Mutating a minibinder against an Eggerthellaceae DUF4097 protein

The target is a DUF4097 domain-containing protein from Eggerthellaceae.

Target sequence: MRRCTAVCAAASLERFVLEAASGEYGIDGADAILCEKMELDVASGSVSVSQMSVIDLELSLASGNVAYEGSVAKTLRIDQASGEFRLGQCSPAPETIAGSLASGHIILELPADTALKANVNKTSGNFTNDFAESAGDSSQPCDLSFDIISGNLEVLGVE

Starting binder: MPRFEIEIWVDGELVAELEIDSPDPTIDIDPPANPPLRIFARQLDDDPDNRLTIRLRPGPERYVRPSGGPDIVIRDR

Predicted structure:
Amino acid sequence: MRRCTAVCAAASLERFVLEAASGEYGIDGADAILCEKMELDVASGSVSVSQMSVIDLELSLASGNVAYEGSVAKTLRIDQASGEFRLGQCSPAPETIAGSLASGHIILELPADTALKANVNKTSGNFTNDFAESAGDSSQPCDLSFDIISGNLEVLGVE
Amino acid sequence: MPRFEIEIWVDGELVAELEIDSPDPTIDIDPPANPPLRIFARQLDDDPDNRLTIRLRPGPERYVRPSGGPDIVIRDR
């Protein structure tokens, strides 16, 4: 049996969809799966994802809590009506983060060396950004585009 | 009364329908490379301390089958 990493995965999954109507769920990739596209549709409750390598991640969160700890190589899309979403242990940062926040909280923990380019439109609520404006860096670029109706978007640099 | 109800779909076909009466079950799934894997999940009781874990783990062969074979292992934590 071959040991898999995000770079040299021995197993792949083209598309994984979880539709959680209610309840408390964990998804554990065991650092053994490369998933090309993952979709999380959460109506209520909680979903936590760990040890997962994904190219494209799409989240629809009506209410409740979602925590994703793993890689998202290219695109993170978040459509959040309410509740809380947290991205952690994502290294390198996704190339693109896009979405909308009607209410609640989104917390994005990105590597401190991320070259973040943020374009956020805000009707109400707060956008907190740890990253200095840095264009033209040779570090990992990340384009962030968000619409905030209400609520809080926090982008934190982590080591 | 079961605590979790789960449907597992592969390529638009329902391959498993599980009713689980355990407070902290773990389901091991060896997912197919193709076609898409889709899971519908619902908690039937209202105890927020109960949690269903879905663990995606490769095997030497892929064992999520349309006929609902023994490729899905339920564990109680």
């Amino acid at each position: 049996m071959r040991r898999c990493t995000a770079v040299c995965a021995a197993a792949s999954l083209e598309r994984f969809v979880l539709e959680a109507a209610s309840g408390e769920y964990g998804i554990d990739g065991a650092d053994a799966i490369l998933c090309e596209k993952m979709e999380l549709d959460v109506a209520s409750g909680s979903v936590s994802v760990s040890q997962m390598s994904v190219i494209d991640l799409e989240l629809s969160l009506a209410s409740g809590n979602v925590a994703y700890e793993g890689s998202v190589a290219k695109t993170l899309r978040i459509d959040q009506a309410s509740g809380e979403f947290r991205l952690g242990q994502c290294s390198p940062a996704p190339e693109t983060i896009a979405g909308s926040l009607a209410s609640g909280h989104i917390i994005l923990e990105l590597p401190a060396d991320t070259a973040l380019k943020a374009n956020v439109n805000k009707t109400s609520g707060n956008f907190t950004n740890d990253f200095a404006e840095s264009a033209g860096d040779s570090s990992q670029p990340c384009d962030l585009s968000f619409d905030i109706i209400s609520g809080n978007l926090e982008v934190l640099g982590v080591e | 009364m079961p605590r979790f109800e789960i449907e597992i779909w592969v390529d638009g076909e329902l391959v498993a329908e599980l009713e689980i009466d355990s407070p902290d079950p773990t389901i091991d799934i060896d997912p197919p490379a193709n076609p898409p894997l889709r899971i519908f999940a619902r908690q039937l009781d209202d105890d927020p301390d109960n949690r269903l874990t879905i663990r995606l783990r490769p095997g030497p062969e892929r064992y999520v089958r349309p006929s609902g074979g023994p490729d899905i292992v339920i564990r109680d934590r």

None of these binders has been made or assayed, so every structure and outcome is a computed prediction.

Q: Binder Pro36, on strand 4, rests against target Arg15. What comes of mutating proline 36 to valine?

A: The modelled interface improves, and this mutant becomes the running best. Val36 touches target Glu14 as well as Arg15. Binder Asn34 gains hydrogen bonds to target Ser12 and Glu14, though binder Ala33 loses its bond to Glu14. Valine suits a strand better than proline does, which may help the neighboring loop settle against the target.

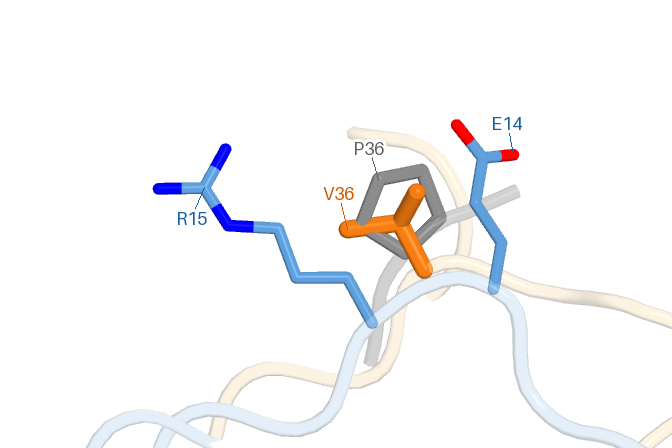
Proline 36 to valine beside target Glu14 and Arg15, with the old side chain gray, the new one orange and target residues blue. Dashes in these pictures mark polar contacts in a single prediction; the discussion ignores those that don't recur across predictions.

Q: On strand 5, binder Leu52 lies against target Tyr25 and makes backbone hydrogen bonds with Glu24 and Gly26. How does leucine 52 to isoleucine fare?

A: Predicted affinity decreases sharply, so leucine stays. Ile52 has the same partners, but binder Arg51 loses its contacts with target Tyr25, and binder Gln43 its hydrogen bond to target Glu24. Isoleucine's shape may fit poorly here, although the contacts do not account for so large a drop.

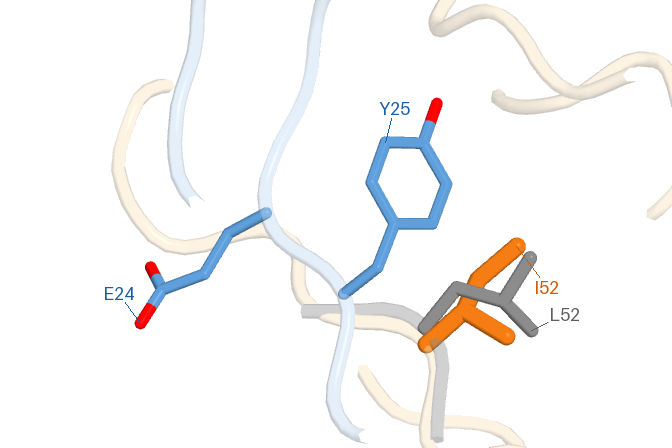
Leucine 52 to isoleucine, with target Glu24 and Tyr25.

Q: Binder Leu37, on strand 4, touches target Phe16 and pairs with the backbone of Arg15 and Val17. What does leucine 37 to glutamine do?

A: It is expected to hurt and is not kept. The binder shifts: Gln37 pairs with target Glu14 and Arg15, and binder Ile39 moves to target Leu13 and Arg15. A polar amide is probably a poor partner for the Phe16 ring, letting the strand slip along the target.

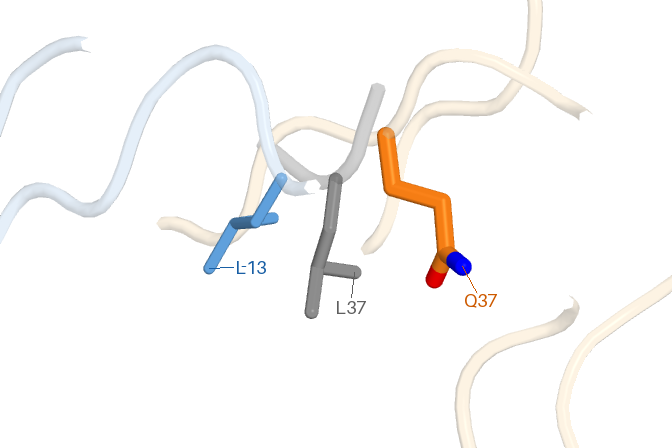
Leucine 37 to glutamine near target Leu13, with the old binder overlaid on the new pose.

Q: Binder Val36 contacts target Glu14 and Arg15, while binder Leu52 contacts target Tyr25. What if valine 36 to threonine is combined with leucine 52 to isoleucine?

A: The modelled interface deteriorates badly, and both mutations are dropped. Thr36 touches only target Arg15, while Ile52 keeps leucine's partners. Isoleucine alone already causes a large loss, so threonine's share cannot be judged.

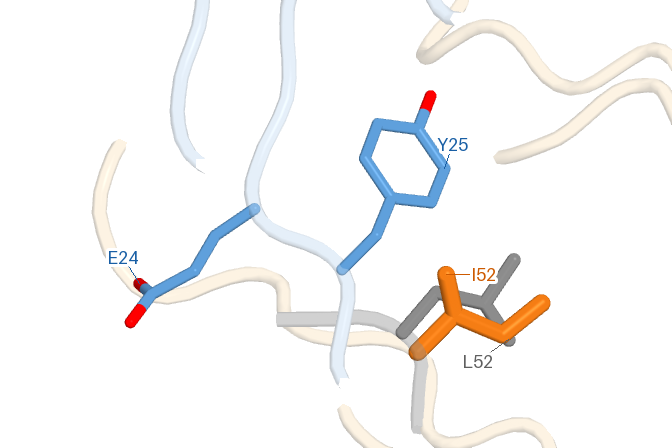
Leucine 52 to isoleucine in the double mutant, beside target Glu24 and Tyr25.

Q: Binder Phe40, on strand 4, leans on target Glu19. What is the effect of phenylalanine 40 to arginine?

A: It is predicted to boost binding, and Arg40 joins Val36 in the running best. Arginine keeps the contact with target Glu19 and adds a salt bridge to it. Binder Arg51 also trades target Tyr25 for a salt bridge with Glu24 and a hydrogen bond to Ser48. A long, positive side chain likely suits the acidic Glu19 better than an aromatic ring does.

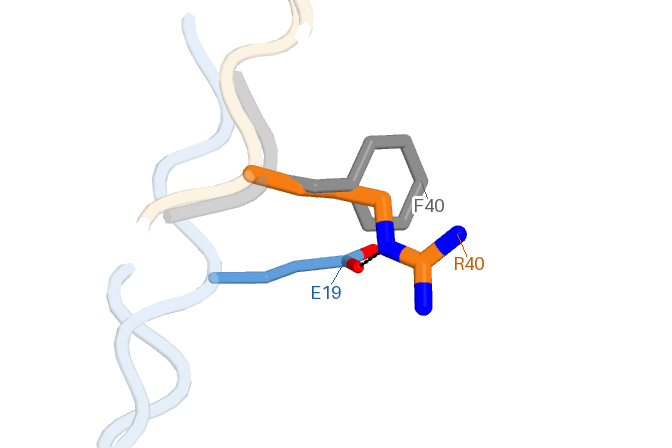
Phenylalanine 40 to arginine, next to target Glu19.

Q: Binder Leu56, on strand 5, nestles among target Phe16, Ile33 and Met52 and pairs with the backbone of Asp28. What follows from leucine 56 to serine?

A: Predicted affinity decreases steeply, and the mutant is set aside. Ser56 keeps the backbone bond and touches target Gly29 and Ile33, but no longer reaches Phe16 or Met52. The pose changes, bringing binder Arg3 near the like-charged target Arg2. Small, polar serine presumably cannot cover this hydrophobic patch.

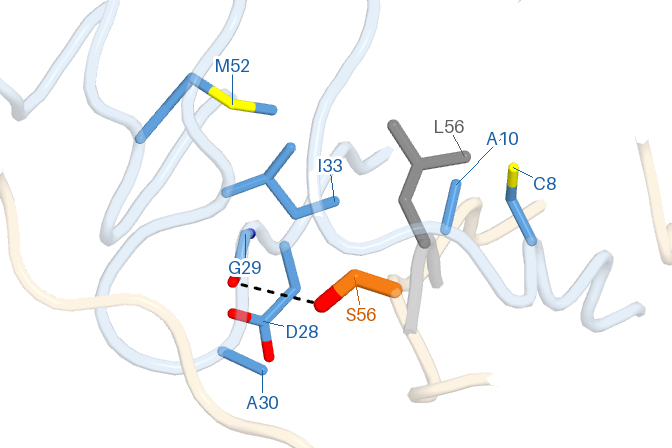
Leucine 56 to serine, among target residues including Asp28, Gly29, Ile33 and Met52.

Q: Binder Arg42, on strand 4, hydrogen-bonds through its backbone to target Tyr25. How does arginine 42 to glutamate turn out?

A: The charge reversal is predicted to diminish binding, so arginine remains. Glu42 keeps that bond and touches target Ala21, while binder Arg51 loses its salt bridge with target Glu24. Added negative charge may be unwelcome on a target surface that carries Glu19 and Glu24.

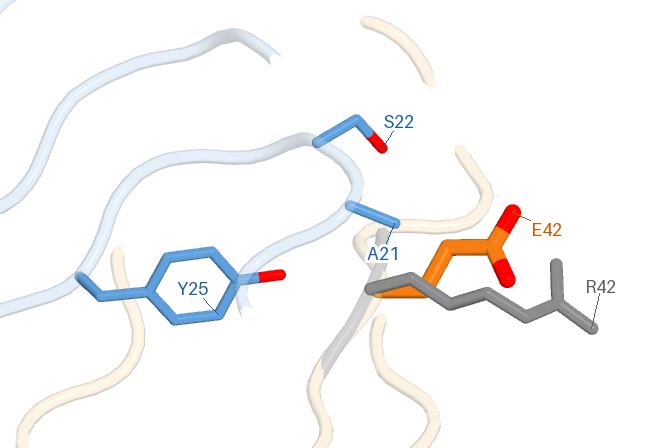
Arginine 42 to glutamate, with target Ala21, Ser22 and Tyr25.

Q: Binder Arg40 lies along target Glu19 and forms a salt bridge with it. What about arginine 40 to lysine?

A: Predicted affinity is about the same, and the running best keeps arginine. Lys40 touches target Glu19 without the salt bridge. This suggests that a long, positive side chain matters more here than that particular bond.

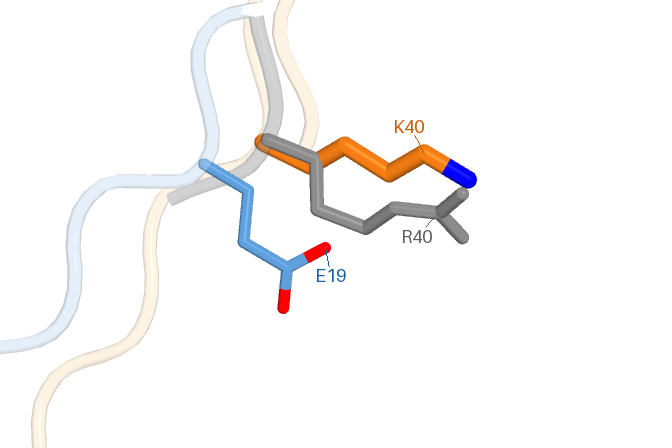
Arginine 40 to lysine, beside target Glu19.

Q: Binder Leu37 sits against target Phe16. What happens with leucine 37 to isoleucine?

A: The modelled interface deteriorates, and leucine is retained. Ile37 preserves the backbone pairing and the contact with target Phe16, and even adds Leu13, so the contacts do not explain the loss. Branching next to the backbone may make for a less comfortable fit.

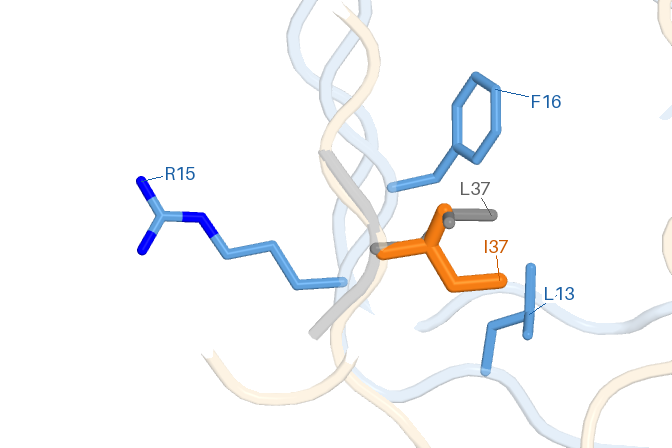
Leucine 37 to isoleucine, with target Leu13, Arg15 and Phe16.

Q: Binder Leu52 meets target Tyr25, between its backbone bonds to Glu24 and Gly26. How does leucine 52 to valine compare?

A: Little change in binding is expected, and the running best stands. Val52 has the same partners, and binder Leu56 picks up target Ile27. Valine branches next to the backbone just as isoleucine does, so branching alone cannot explain isoleucine's penalty here. Its extra carbon may be awkwardly placed.

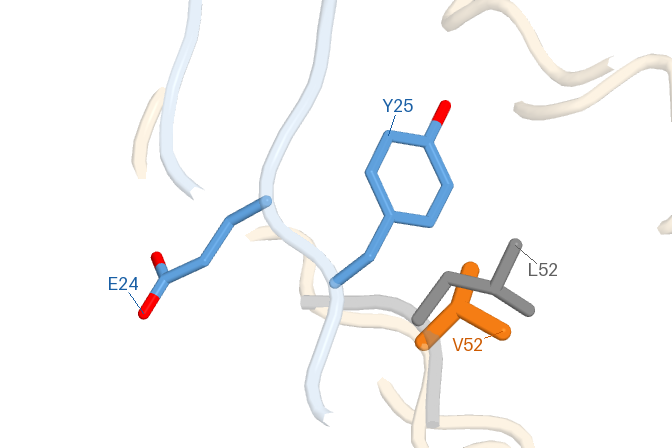
Leucine 52 to valine, near target Glu24 and Tyr25.

Q: Binder Arg3, on strand 1, has no lasting target contact. Binder Pro35, in the loop before strand 4, touches target Leu13 and pairs with the backbone of Glu14 and Arg15. What do arginine 3 to lysine and proline 35 to alanine do together?

A: Predicted affinity increases, and both enter the running best. Ala35 keeps the backbone bonds but leaves target Leu13, which binder Leu37 now touches. Binder Asn34 lets go of target Glu14, and binder Arg51 regains target Tyr25 while losing its salt bridge. Removing proline may ease the loop into the strand, but neither mutation is tried alone, so neither can take the credit.

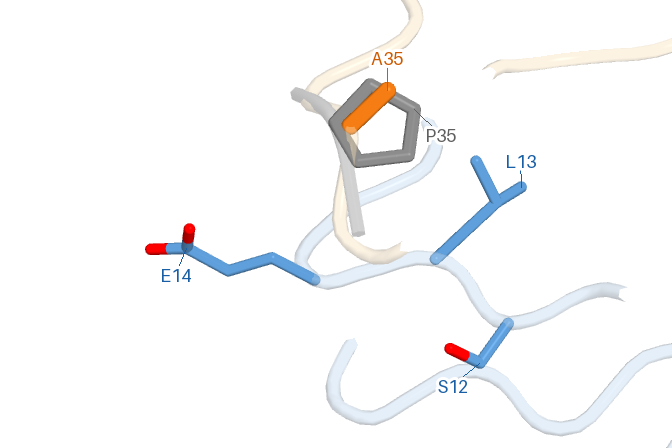
Proline 35 to alanine, with target Ser12, Leu13 and Glu14.

Q: Binder Arg55, on strand 5, rests on target Asp28. What results from arginine 55 to glutamine?

A: The modelled interface is about as good as before, and arginine stays. Gln55 only grazes target Asp28 and Ala30. The positive charge seems to add little, despite its acidic neighbor.

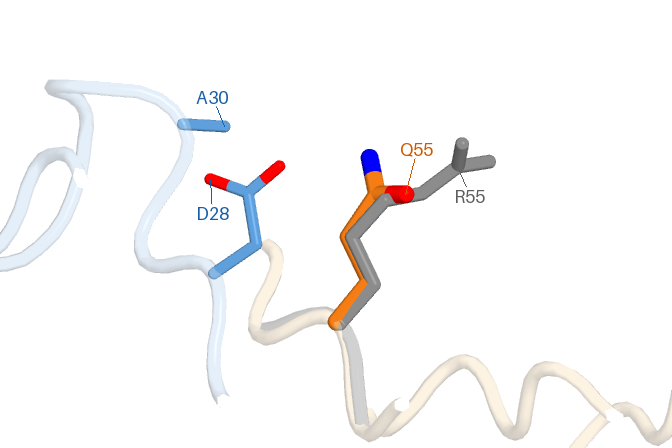
Arginine 55 to glutamine, near target Asp28 and Ala30.

Q: Binder Asn34, in a loop, pairs with the backbone of target Ser12 and also hydrogen-bonds to its side chain. How does asparagine 34 to glycine fare?

A: It is expected neither to help nor to hurt, and is not adopted. Gly34 retains only the backbone pairing with target Ser12, which suggests that the asparagine side chain is dispensable.

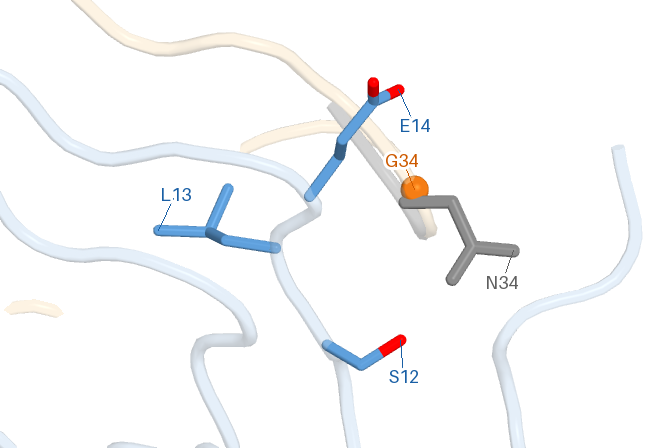
Asparagine 34 to glycine, alongside target Ser12, Leu13 and Glu14.

Q: Binder Leu52 still touches target Tyr25, now in a design carrying Lys3, Ala35 and Arg40. What does leucine 52 to isoleucine do in this setting?

A: It is again predicted to diminish binding, though less severely, and is rejected. Ile52 holds the same contacts, while binder Arg51 comes away from target Tyr25. That contact also disappears in the favorable Arg40 mutant, so a subtle misfit of isoleucine itself seems the likelier cause.

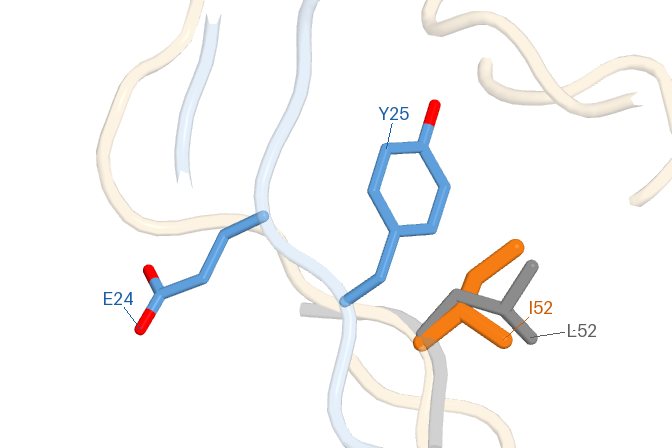
Leucine 52 to isoleucine in this background, with target Glu24 and Tyr25.

Q: Binder Ala41, on strand 4, touches target Tyr25 and pairs with the backbone of Glu19 and Ala21. Binder Pro48, in a loop, just brushes target Glu24. What comes of alanine 41 to tyrosine with proline 48 to histidine?

A: The pair is expected to hurt greatly, and neither is kept. Tyr41 adds a contact with target Leu18, and His48 touches and hydrogen-bonds to target Glu24, so extra contacts need not mean a better fit. The bulky tyrosine may crowd the space between target Leu18 and Tyr25, but the two effects cannot be separated.

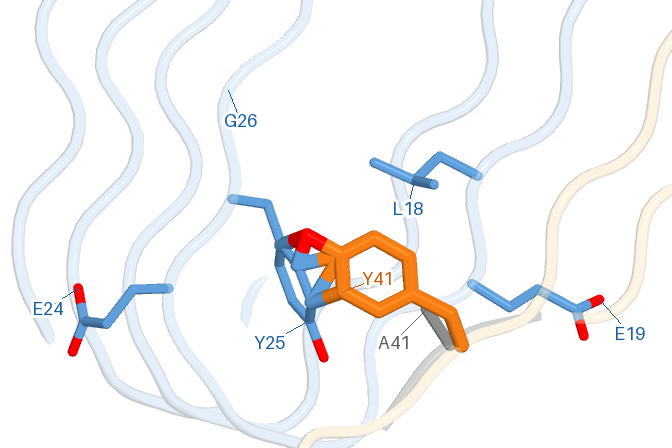
Alanine 41 to tyrosine, amid target Leu18, Glu19, Glu24, Tyr25 and Gly26.

Q: Binder Pro31, in a loop, lies against target Leu13. What is the effect of proline 31 to valine?

A: Predicted affinity holds roughly steady, and proline remains. Val31 also touches target Leu13, while binder Asn34 loses a hydrogen bond to target Ser12. Either small nonpolar side chain appears to serve.

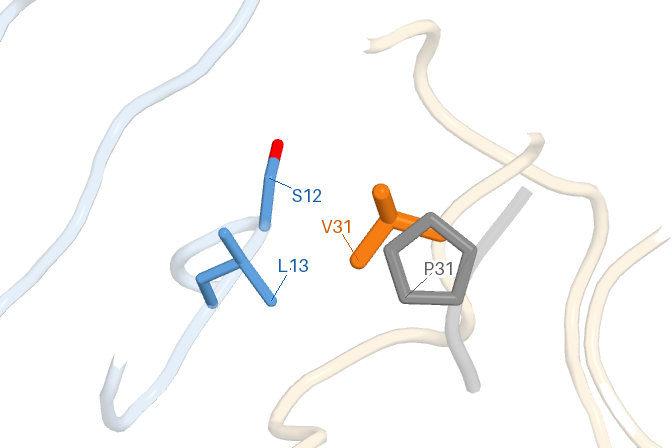
Proline 31 to valine, beside target Ser12 and Leu13.

Q: Binder Pro58, in the loop after strand 5, has no persistent target contact in the running best. What about proline 58 to leucine?

A: Binding is predicted to stay much the same, so the mutation is not carried forward. Leu58 reaches target Ala11 and Ile33, while binder Arg51 loses its hydrogen bond to target Ser48. Any gain from the new packing may be offset by a more flexible loop.

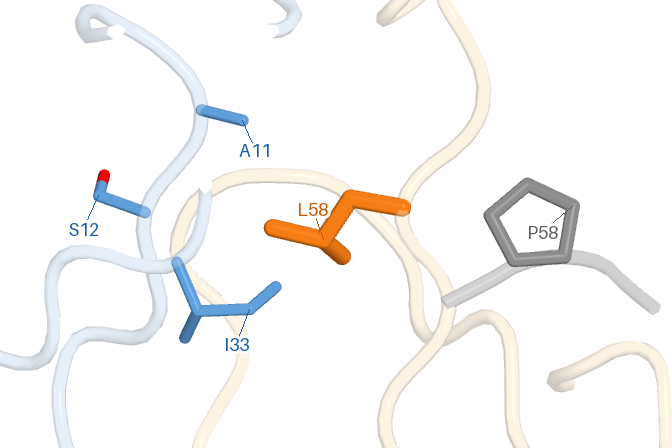
Proline 58 to leucine near target Ala11, Ser12 and Ile33, with the old binder superimposed on the new pose.

Q: Binder Tyr63 sits in a loop and makes no stable contact with the target. How does tyrosine 63 to valine turn out?

A: The modelled interface neither improves nor deteriorates appreciably, and tyrosine stays. Val63 likewise finds no regular partner, so the position probably matters little to the interface.

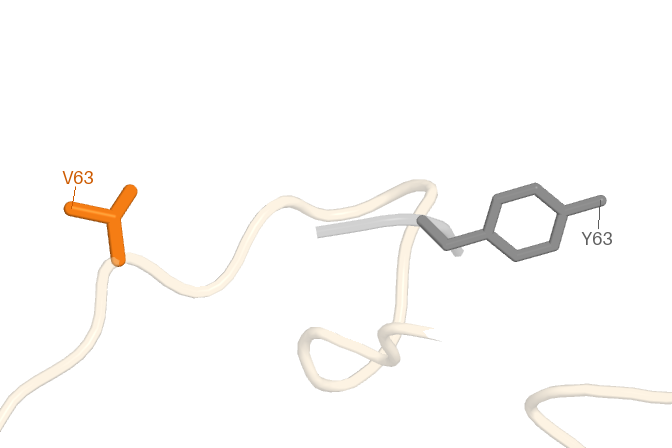
Tyrosine 63 to valine, with the old binder overlaid on the new pose and no target residue near enough to draw.

Q: Binder Leu37 now contacts both target Leu13 and Phe16. What follows from leucine 37 to histidine?

A: Predicted affinity decreases sharply, and leucine stays. His37 touches the same residues and keeps the backbone bonds to target Arg15 and Val17, so lost contacts are not the explanation. Its flat, polar ring probably matches this hydrophobic surface poorly.

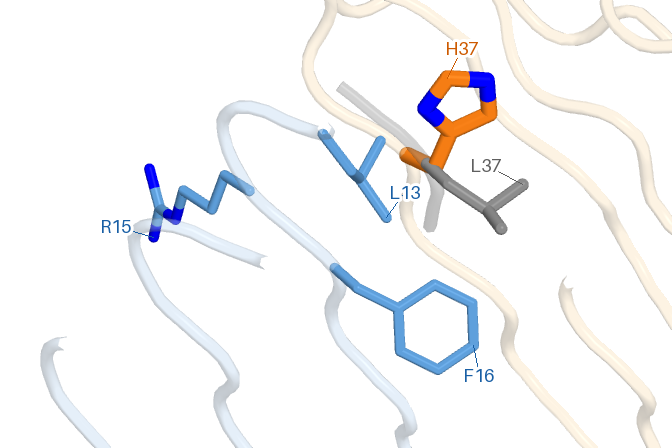
Leucine 37 to histidine, with target Leu13, Arg15 and Phe16.

The best design overall carries arginine 3 to lysine, proline 35 to alanine, proline 36 to valine and phenylalanine 40 to arginine. Its modelled interface is far better than the starting one and is predicted with confidence.

Final binder: MPKFEIEIWVDGELVAELEIDSPDPTIDIDPPANAVLRIRARQLDDDPDNRLTIRLRPGPERYVRPSGGPDIVIRDR

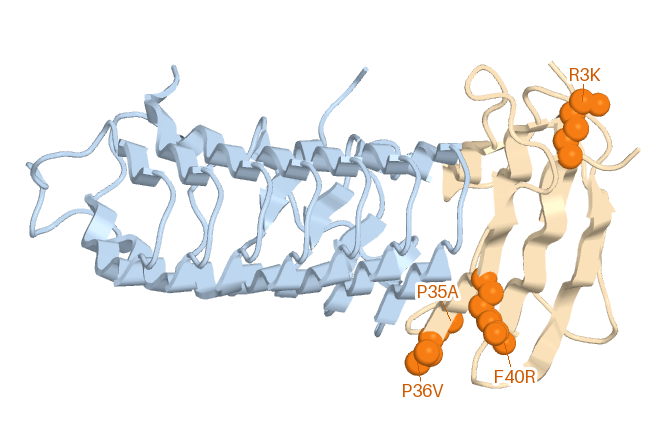
The final complex, with the target pale blue, the binder pale orange and side chains that differ from the start as orange spheres.

The predictions favor a binder that pairs two strands with the target's backbone: binder residues 34 to 43 along target Ser12 to Ser22, and binder residues 52 to 56 along target Glu24 to Asp28. Hydrophobic side chains complete the fit, with binder Leu37, Ile39 and Leu56 gathered around target Phe16. Leucine is preferred to glutamine, histidine and even isoleucine at binder position 37, and strongly preferred to serine at 56. Position 52, against target Tyr25, accepts leucine or valine but disfavors isoleucine.

Around this core, the models favor arginine or lysine at binder position 40, facing target Glu19, along with arginine over glutamate at 42 and valine over proline at 36. Alanine looks the safer choice at 35 and 41, though that evidence comes only from double mutants. Positions 31, 34, 55, 58 and 63 tolerate the substitutions tried, with no clear predicted gain.